A glutamate projecting from a helix marks this site on a putative quinol monooxygenase from Pseudonocardiaceae. Nearby lie an acidic loop and a hydrophobic patch, and the starting design, a 91-residue minibinder, reaches all three. The structures and binding effects described here are computed, and none is measured.

Target sequence: MLIIAGHVNLQPDQRDDYLAAFADLVRRARRAPGCLDVAVTADVLDPGRVYMYERWESWTHLSAWREVASAPDVDIEVTDADIAMWDAEGQRSPFDQAPPEPDAR

Starting design: QFFPLSSEAKILFYMGGDAYVYEQAAKVLEENPEGRSEIIRRMKNLLERVNEELEKMERSEDSEERRKAFRRAKKLLRELKEAYQEYKRQQ

The predicted pose of the binder on its target:
Amino acid sequence: MLIIAGHVNLQPDQRDDYLAAFADLVRRARRAPGCLDVAVTADVLDPGRVYMYERWESWTHLSAWREVASAPDVDIEVTDADIAMWDAEGQRSPFDQAPPEPDAR
Amino acid sequence: QFFPLSSEAKILFYMGGDAYVYEQAAKVLEENPEGRSEIIRRMKNLLERVNEELEKMERSEDSEERRKAFRRAKKLLRELKEAYQEYKRQQ
């Protein structure tokens, strides 16, 4: 499972236009085979920051999507980009913390 | 001839898959250095033209010139994606 997440910054008065430009891409990506989730969203604190998040079943699914996706027609300069990918080998609930070692029970 | 994308260009074009297709096309050209088919020549021309616009973006001090180069690169990357898909159909 692949996770892509991060943010970019832009001029605060351009953020709504930037987000609106990605709406169709996000809608289409969410329907793509192997897409588990996609979001492009405003930061609650920084008016010039946009976060992005993608979750994909595999490299094969992500690559197939990238071949048919098209960048939105947006001409807005971004700065302070910090985006990365992680390979996740497991998924578990953030609430299912393991107890101490059995001897500690 | 290898045409690597800079880290900045990868970020600018990542959401639409354009950076991925650019690098796949570059790999095809590296694997066919003497390729003479029409589709290989078209992909090479498009990839070279994308690279030229990306270089203009990186060296330009004028924000309007950067925006124009960015728009031209997007159009060329769409054409490159179409050419790459045609190449795959011929394989």

Substitutions are always in the binder. Three-letter names, such as that of the projecting Glu67, denote target residues unless marked as the binder's.

## Candidate 1

Methionine 15, in the loop after helix 1, packs against Phe22 and Leu25. Changing it to glutamine leaves the prediction about level, and the starting design is kept. Glutamine trades Leu25 for Met52, suggesting some tolerance for a polar side chain of similar length.

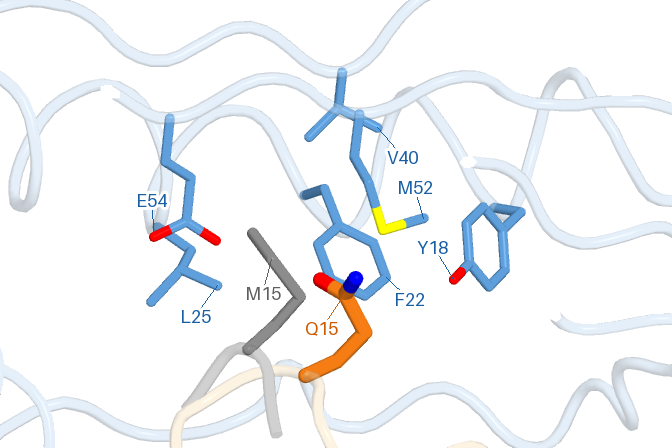
Methionine 15 to glutamine near Phe22, Leu25 and Met52, with the old side chain gray, the new one orange and target residues blue. Each close-up shows one of several predicted models, with close polar atoms joined by dashes; only those that persist from model to model count as bonds in the text.

## Candidate 2

Glycine 17, a loop residue grazing Arg66 and Ala69, becomes aspartate. The candidate is less likely to bind, by the model, and has no reliable pose. The loop may need glycine's flexibility or small size.

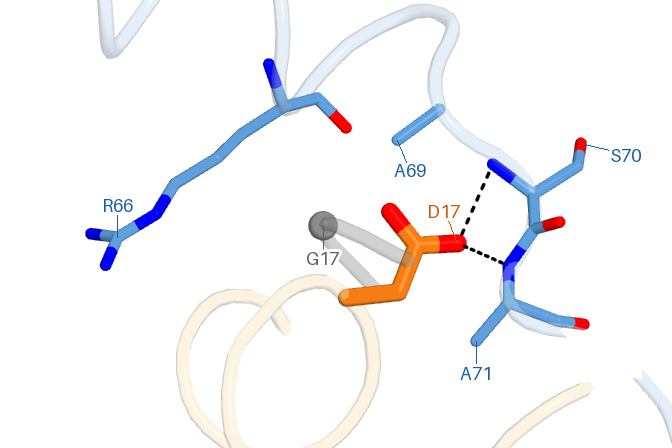
Glycine 17 to aspartate near Arg66 and Ala69.

## Candidate 3

The substitutions are aspartate 18 to glutamine and tyrosine 20 to arginine in helix 2, and tyrosine 84 to lysine in helix 4. The aspartate brushes Ala69 and Ala71; both tyrosines rest on Glu67, and tyrosine 20 also on Ser63 and Arg66. This combination comes out behind in the prediction. Its placement is uncertain, perhaps because both rings are gone.

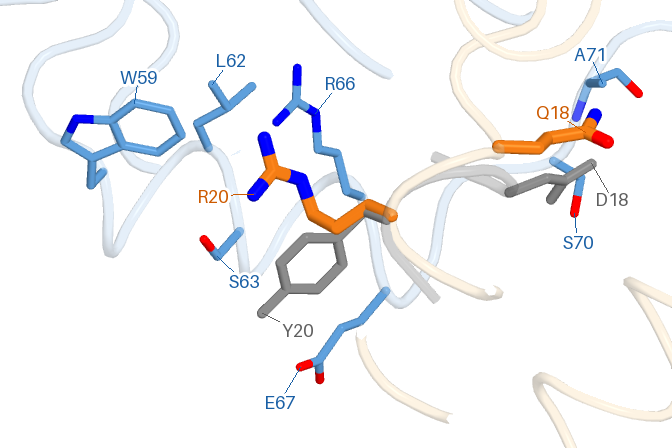
Tyrosine 20 to arginine and aspartate 18 to glutamine, overlaid on the earlier pose near Arg66, Glu67 and Ala71.

## Candidate 4

Loop glycine 16, hydrogen-bonded backbone to backbone with Ser70, becomes alanine. It is joined by aspartate 18 to asparagine, near Ala71, and tyrosine 20 to phenylalanine, against Ser63, Arg66 and Glu67. By the model, binding is less likely. No dependable pose emerges to show which change matters.

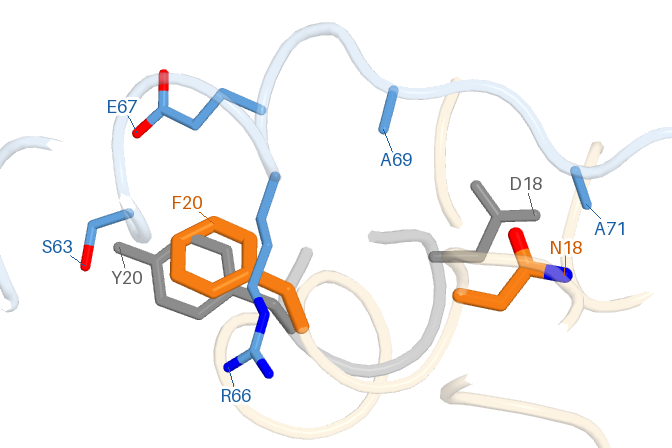
Tyrosine 20 to phenylalanine and aspartate 18 to asparagine near Ser63, Glu67 and Ala71.

## Candidate 5

This candidate changes leucine 12 to glutamine in helix 1, methionine 57 to lysine in helix 3, and arginine 67 to methionine in helix 4. The leucine skims Val78, the methionine has no stable contact, and the arginine lies against Asp75. It comes out far ahead in the prediction and becomes the best design so far.

Glutamine 12 hydrogen-bonds to the backbone of Ile76 and Val78, lysine 57 forms a salt bridge with Glu77, and methionine 67 keeps the Asp75 packing. The acidic loop probably rewards partners for its exposed backbone and its charge, though no substitution is tested alone.

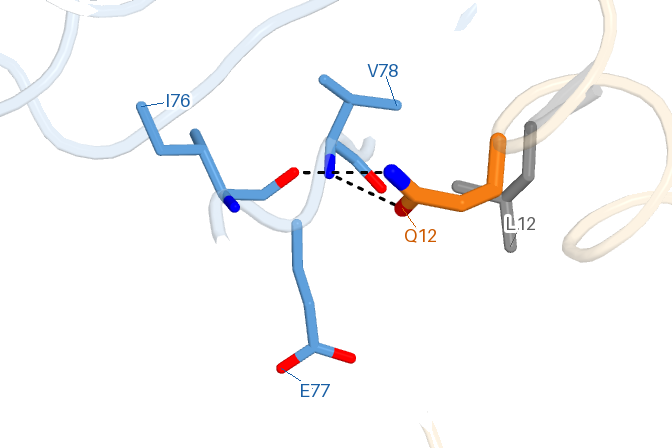
Leucine 12 to glutamine beside Ile76, Glu77 and Val78.

## Candidate 6

Glycine 16, now loosely beside Ser70, and tyrosine 20, now also hydrogen-bonded to Ser63, both become leucine. They come with lysine 57 to arginine, at Glu77, and glutamine 85 to isoleucine, where helix 4 bonds to the Glu67 backbone. The result is far less likely to bind, by the model. Leucine 16 gains contacts at Ala71 and Pro72, and the Glu77 bridge survives. However, leucine 20 reaches only Arg66 and isoleucine cannot replace the hydrogen bond, which plausibly loosens the hold on Glu67.

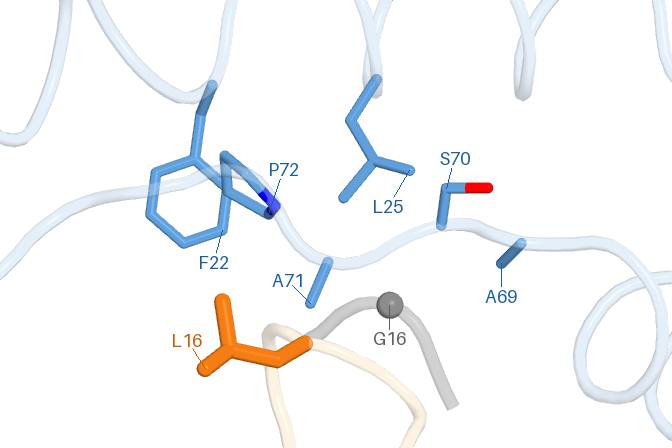
Glycine 16 to leucine near Ser70, Ala71 and Pro72.

## Candidate 7

The loop takes tyrosine 14 to phenylalanine, glycine 16 to asparagine and glycine 17 to aspartate, while helix 4 takes lysine 81 to glutamate. The tyrosine packs on Met52 and hydrogen-bonds to Glu54 and Arg66, the glycines graze Arg66, and the lysine bonds to the backbone of Arg66 and Ala69. The prediction puts this candidate far behind, without a credible pose. Lost hydrogen-bond donors and an acid near Glu67 may contribute.

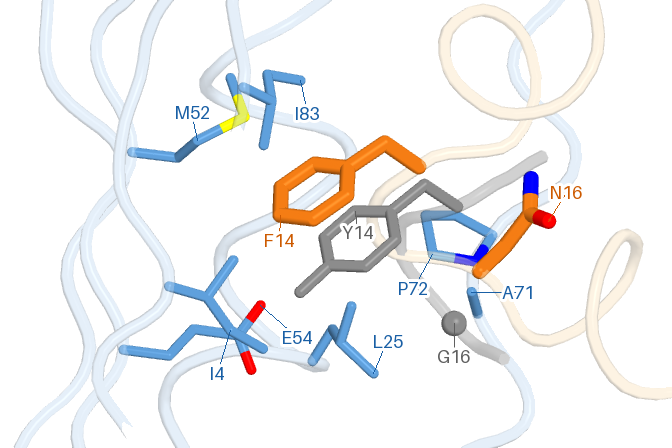
Tyrosine 14 to phenylalanine and glycine 16 to asparagine near Met52, Glu54 and Ala71.

## Candidate 8

Valine 21 to histidine in helix 2 accompanies arginine 78 to valine and lysine 88 to glutamate in helix 4. The valine lightly touches Arg66 and Glu67, the arginine brushes Asp73, and the lysine pairs with Glu67. Binding becomes far less likely, by the model. Histidine packs on Glu67, but the other two detach, as do the binder's Tyr20 from Ser63 and its Tyr84 from Glu67. Reversing a charge facing Glu67 is a plausible cause.

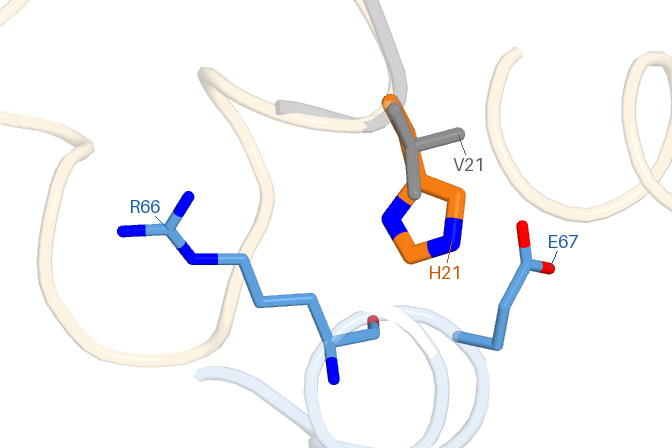
Valine 21 to histidine beside Arg66 and Glu67.

## Candidate 9

Glutamine 12, which bonds to the acidic loop's backbone, becomes asparagine. Helix 4 takes phenylalanine 70 to tyrosine, arginine 71 to serine and lysine 74 to alanine. The phenylalanine packs on Asp75, the arginine bridges to it, and the lysine bridges to both Asp73 and Asp75. The candidate falls far behind in the prediction. New hydrogen bonds from tyrosine to Val74 and serine to Asp73 apparently cannot offset the lost salt bridges, and asparagine seems too short for the backbone bonds.

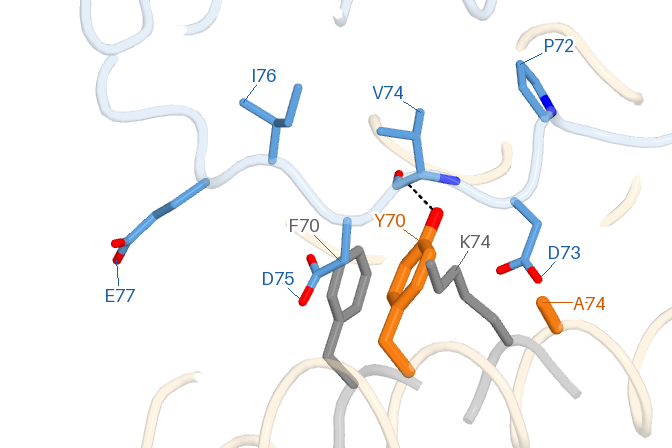
Phenylalanine 70 to tyrosine and lysine 74 to alanine near Asp73, Val74 and Asp75.

## Candidate 10

Here the substitutions are alanine 19 to tyrosine, at a helix 2 position without steady contact; tyrosine 20 to arginine, against Ser63, Arg66 and Glu67; and methionine 67 to arginine, against Asp75. By the model, this design is far less likely to bind. It has no trustworthy pose, as in candidate 3, which also puts arginine at position 20.

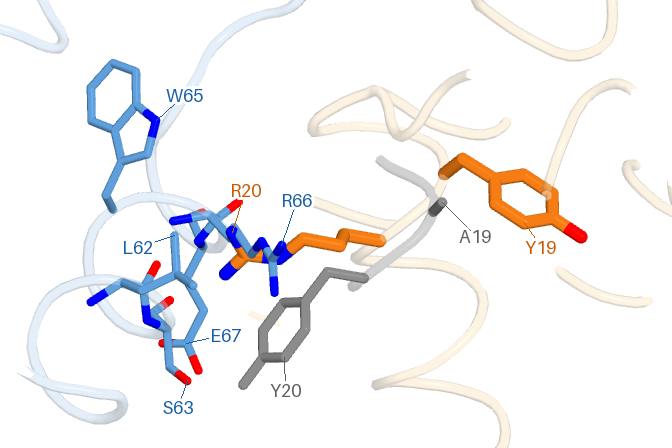
Tyrosine 20 to arginine and alanine 19 to tyrosine, overlaid on the earlier pose near Ser63, Arg66 and Glu67.

## Candidate 11

Valine 21 to glutamine and lysine 81 to arginine alter residues beside Arg66 and Glu67. Phenylalanine 70 to asparagine and lysine 74 to histidine alter partners of Asp75. Together they come out behind in the prediction. Glutamine finds backbone bonds around Glu67 and arginine bonds to Ser70, but asparagine hardly reaches Asp75 and histidine offers a hydrogen bond in place of salt bridges. The losses at the acidic loop probably dominate.

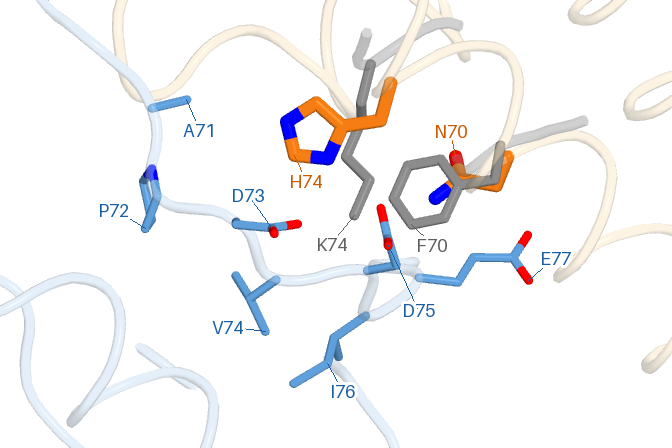
Lysine 74 to histidine and phenylalanine 70 to asparagine near Asp73 and Asp75.

## Candidate 12

Tyrosine 20 to methionine is made alone, replacing the ring that spans Ser63, Arg66 and Glu67. The model rates binding far less likely. Methionine retains only Arg66, and the binder's Tyr84 leaves Glu67. Tyrosine's broad ring, perhaps with its hydroxyl, appears to seat the binder on this helix.

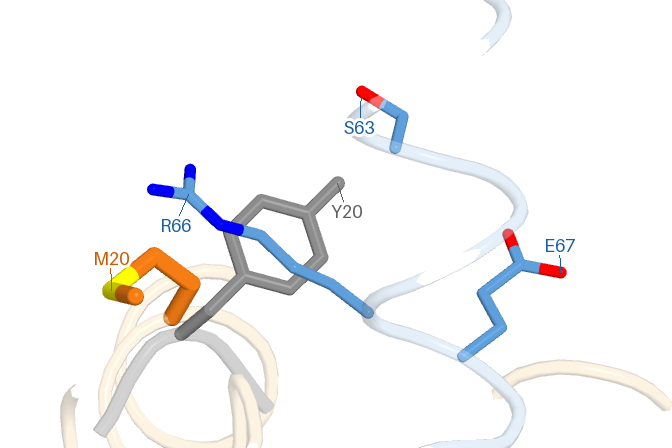
Tyrosine 20 to methionine against Ser63, Arg66 and Glu67.

## Candidate 13

Tyrosine 14 to lysine changes the partner of Met52 and Glu54, while valine 21 to proline and tyrosine 84 to leucine change neighbors of Glu67. The candidate lands far behind in the prediction, with no settled pose. Proline may distort helix 2, and two aromatic contacts are removed.

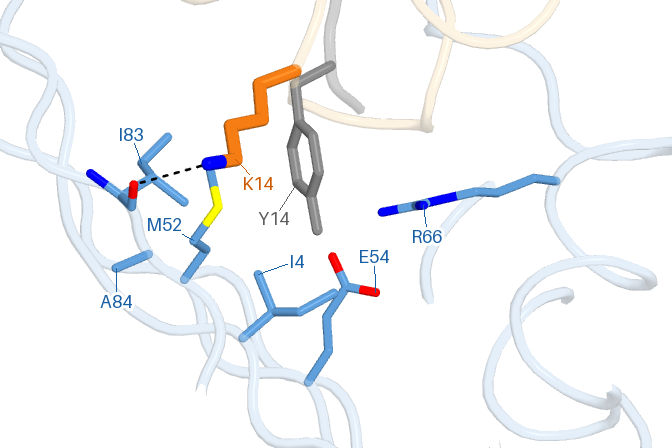
Tyrosine 14 to lysine near Met52, Glu54 and Arg66.

## Candidate 14

The substitutions are tyrosine 14 to glutamate, at Met52 and Glu54; valine 21 to isoleucine, near Glu67; phenylalanine 70 to alanine, on Asp75; and glutamine 85 to methionine, at the Glu67 backbone. This set is far less likely to bind, by the model. Isoleucine and methionine pack on Glu67, and glutamate pairs with Arg66 but sits near the like-charged Glu54. Alanine loses contact, and the binder's Gln12 loses its backbone bonds. Repulsion and a looser acidic loop could both contribute.

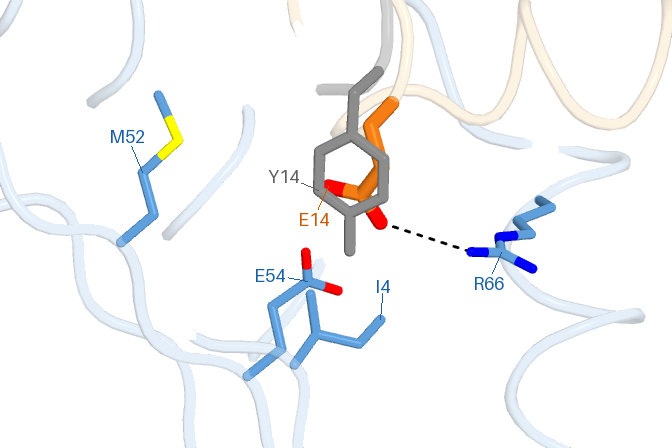
Tyrosine 14 to glutamate near Glu54 and Arg66.

## Candidate 15

Lysine 74, which bridges Asp73 and Asp75 and bonds to the Val74 backbone, becomes tryptophan. This single substitution comes out far behind in the prediction. Tryptophan merely packs on Asp73. As candidates 9 and 11 also suggest, the position seems to need a positive charge.

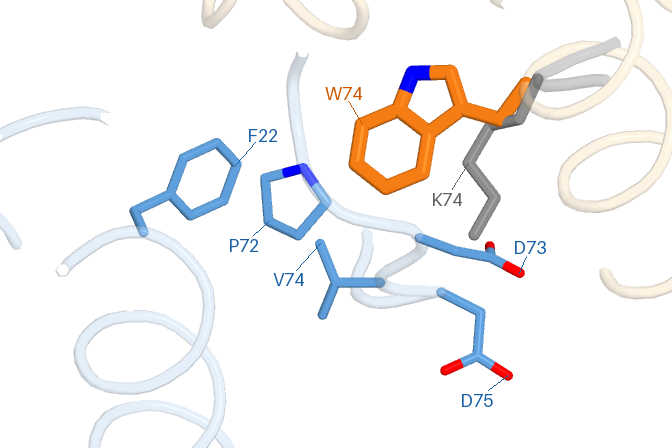
Lysine 74 to tryptophan near Asp73, Val74 and Asp75.

## Candidate 16

Aspartate 18 to glutamate, near Ala71, joins three helix 4 substitutions: arginine 66 to tyrosine, phenylalanine 70 to methionine and lysine 81 to glycine. Those residues respectively bridge to Glu77, pack on Asp75 and bond to the backbone of the target's Arg66 and Ala69. By the model, binding is far less likely, and the pose is unresolved. Removing two positive charges from an acidic interface may be responsible.

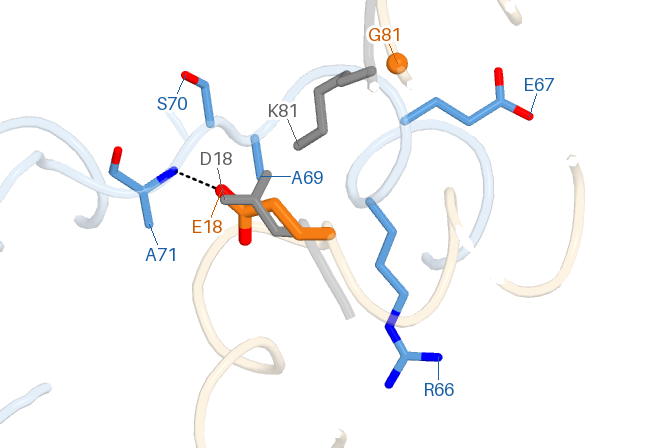
Lysine 81 to glycine and aspartate 18 to glutamate near Arg66, Ala69 and Ala71.

## Candidate 17

Lysine 81 to arginine is now made alone, where lysine bonds to the backbone of Arg66 and Ala69. It comes out ahead in the prediction and is carried forward. Arginine bonds to the backbone of Arg66 and Glu67, and the binder's Gly16 regains its Ser70 bond. The guanidinium group probably suits these carbonyls, a benefit that the other changes in candidate 11 may mask. The binder's Tyr20 loses its Ser63 hydrogen bond, so that bond appears dispensable.

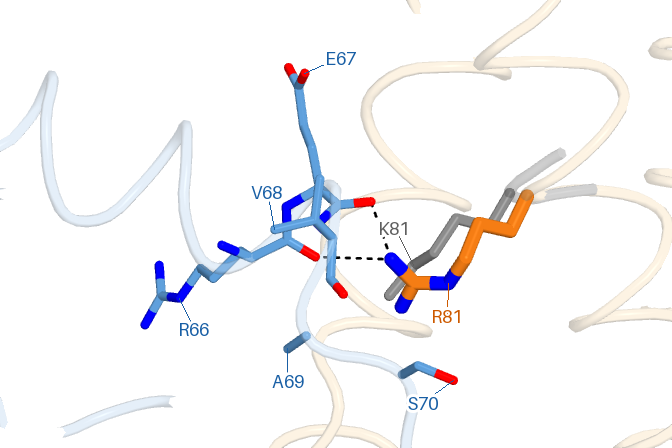
Lysine 81 to arginine near Arg66, Glu67 and Ala69.

## Candidate 18

Helix 1 takes serine 7 to arginine and isoleucine 11 to methionine, along with methionine 15 to leucine in the loop and aspartate 18 to glutamate in helix 2. The serine lacks a steady contact, the isoleucine packs on Ala81, methionine 15 on Phe22, Leu25 and Met52, and the aspartate grazes Ala71. The candidate is more likely to bind, by the model, and all four substitutions are kept. Arginine and glutamate bond to the backbone of Ala81 and Ala71, respectively, while methionine 11 holds Ala81 and leucine holds Phe22 and Met52. Longer polar side chains may explain the gain, but none is isolated.

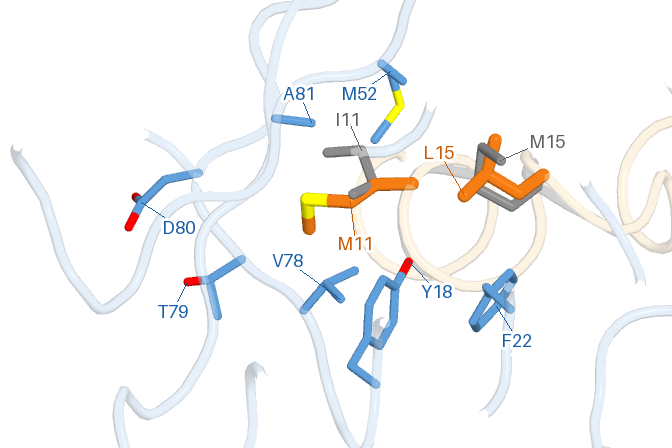
Methionine 15 to leucine and isoleucine 11 to methionine near Phe22, Met52 and Ala81.

## What the predictions favor

The best design overall combines candidates 5, 17 and 18. It comes out far ahead of the start in the prediction, with a confidently modelled interface.

Final design: QFFPLSREAKMQFYLGGEAYVYEQAAKVLEENPEGRSEIIRRMKNLLERVNEELEKKERSEDSEERMKAFRRAKKLLRELREAYQEYKRQQ

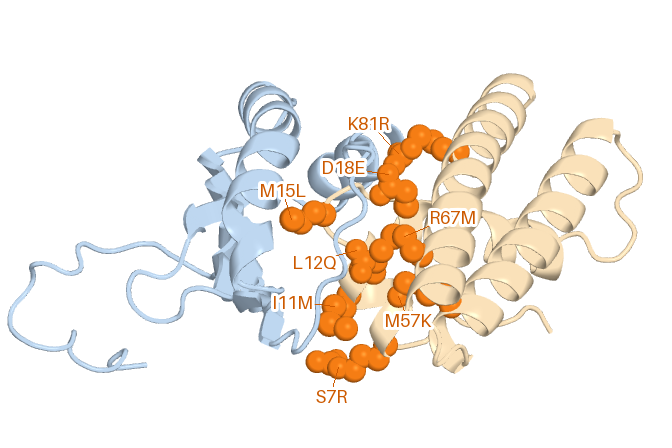
The final complex, with the target pale blue, the binder pale orange and side chains that differ from the start as orange spheres.

At the target's acidic loop, the predictions favor positive charges: the binder's Lys74, Arg71 and Arg78 toward the aspartates, and its Lys57 and Arg66 toward Glu77. Phenylalanine at position 70 supplies packing, and glutamine at 12 reaches the loop's backbone.

Around Glu67, they favor tyrosine at binder positions 20 and 84, backbone hydrogen-bond donors at 81 (arginine) and 85 (glutamine), and lysine at 88. The hydrophobic patch is served by tyrosine at 14 and a medium-sized side chain at 15, with glycines following at 16 and 17.

The clearest things to avoid, each tested alone, are methionine at 20, tryptophan at 74 and aspartate at 17. Combined substitutions also argue against acids facing Glu54 or Glu67, and against shortening the side chains that reach the acidic loop.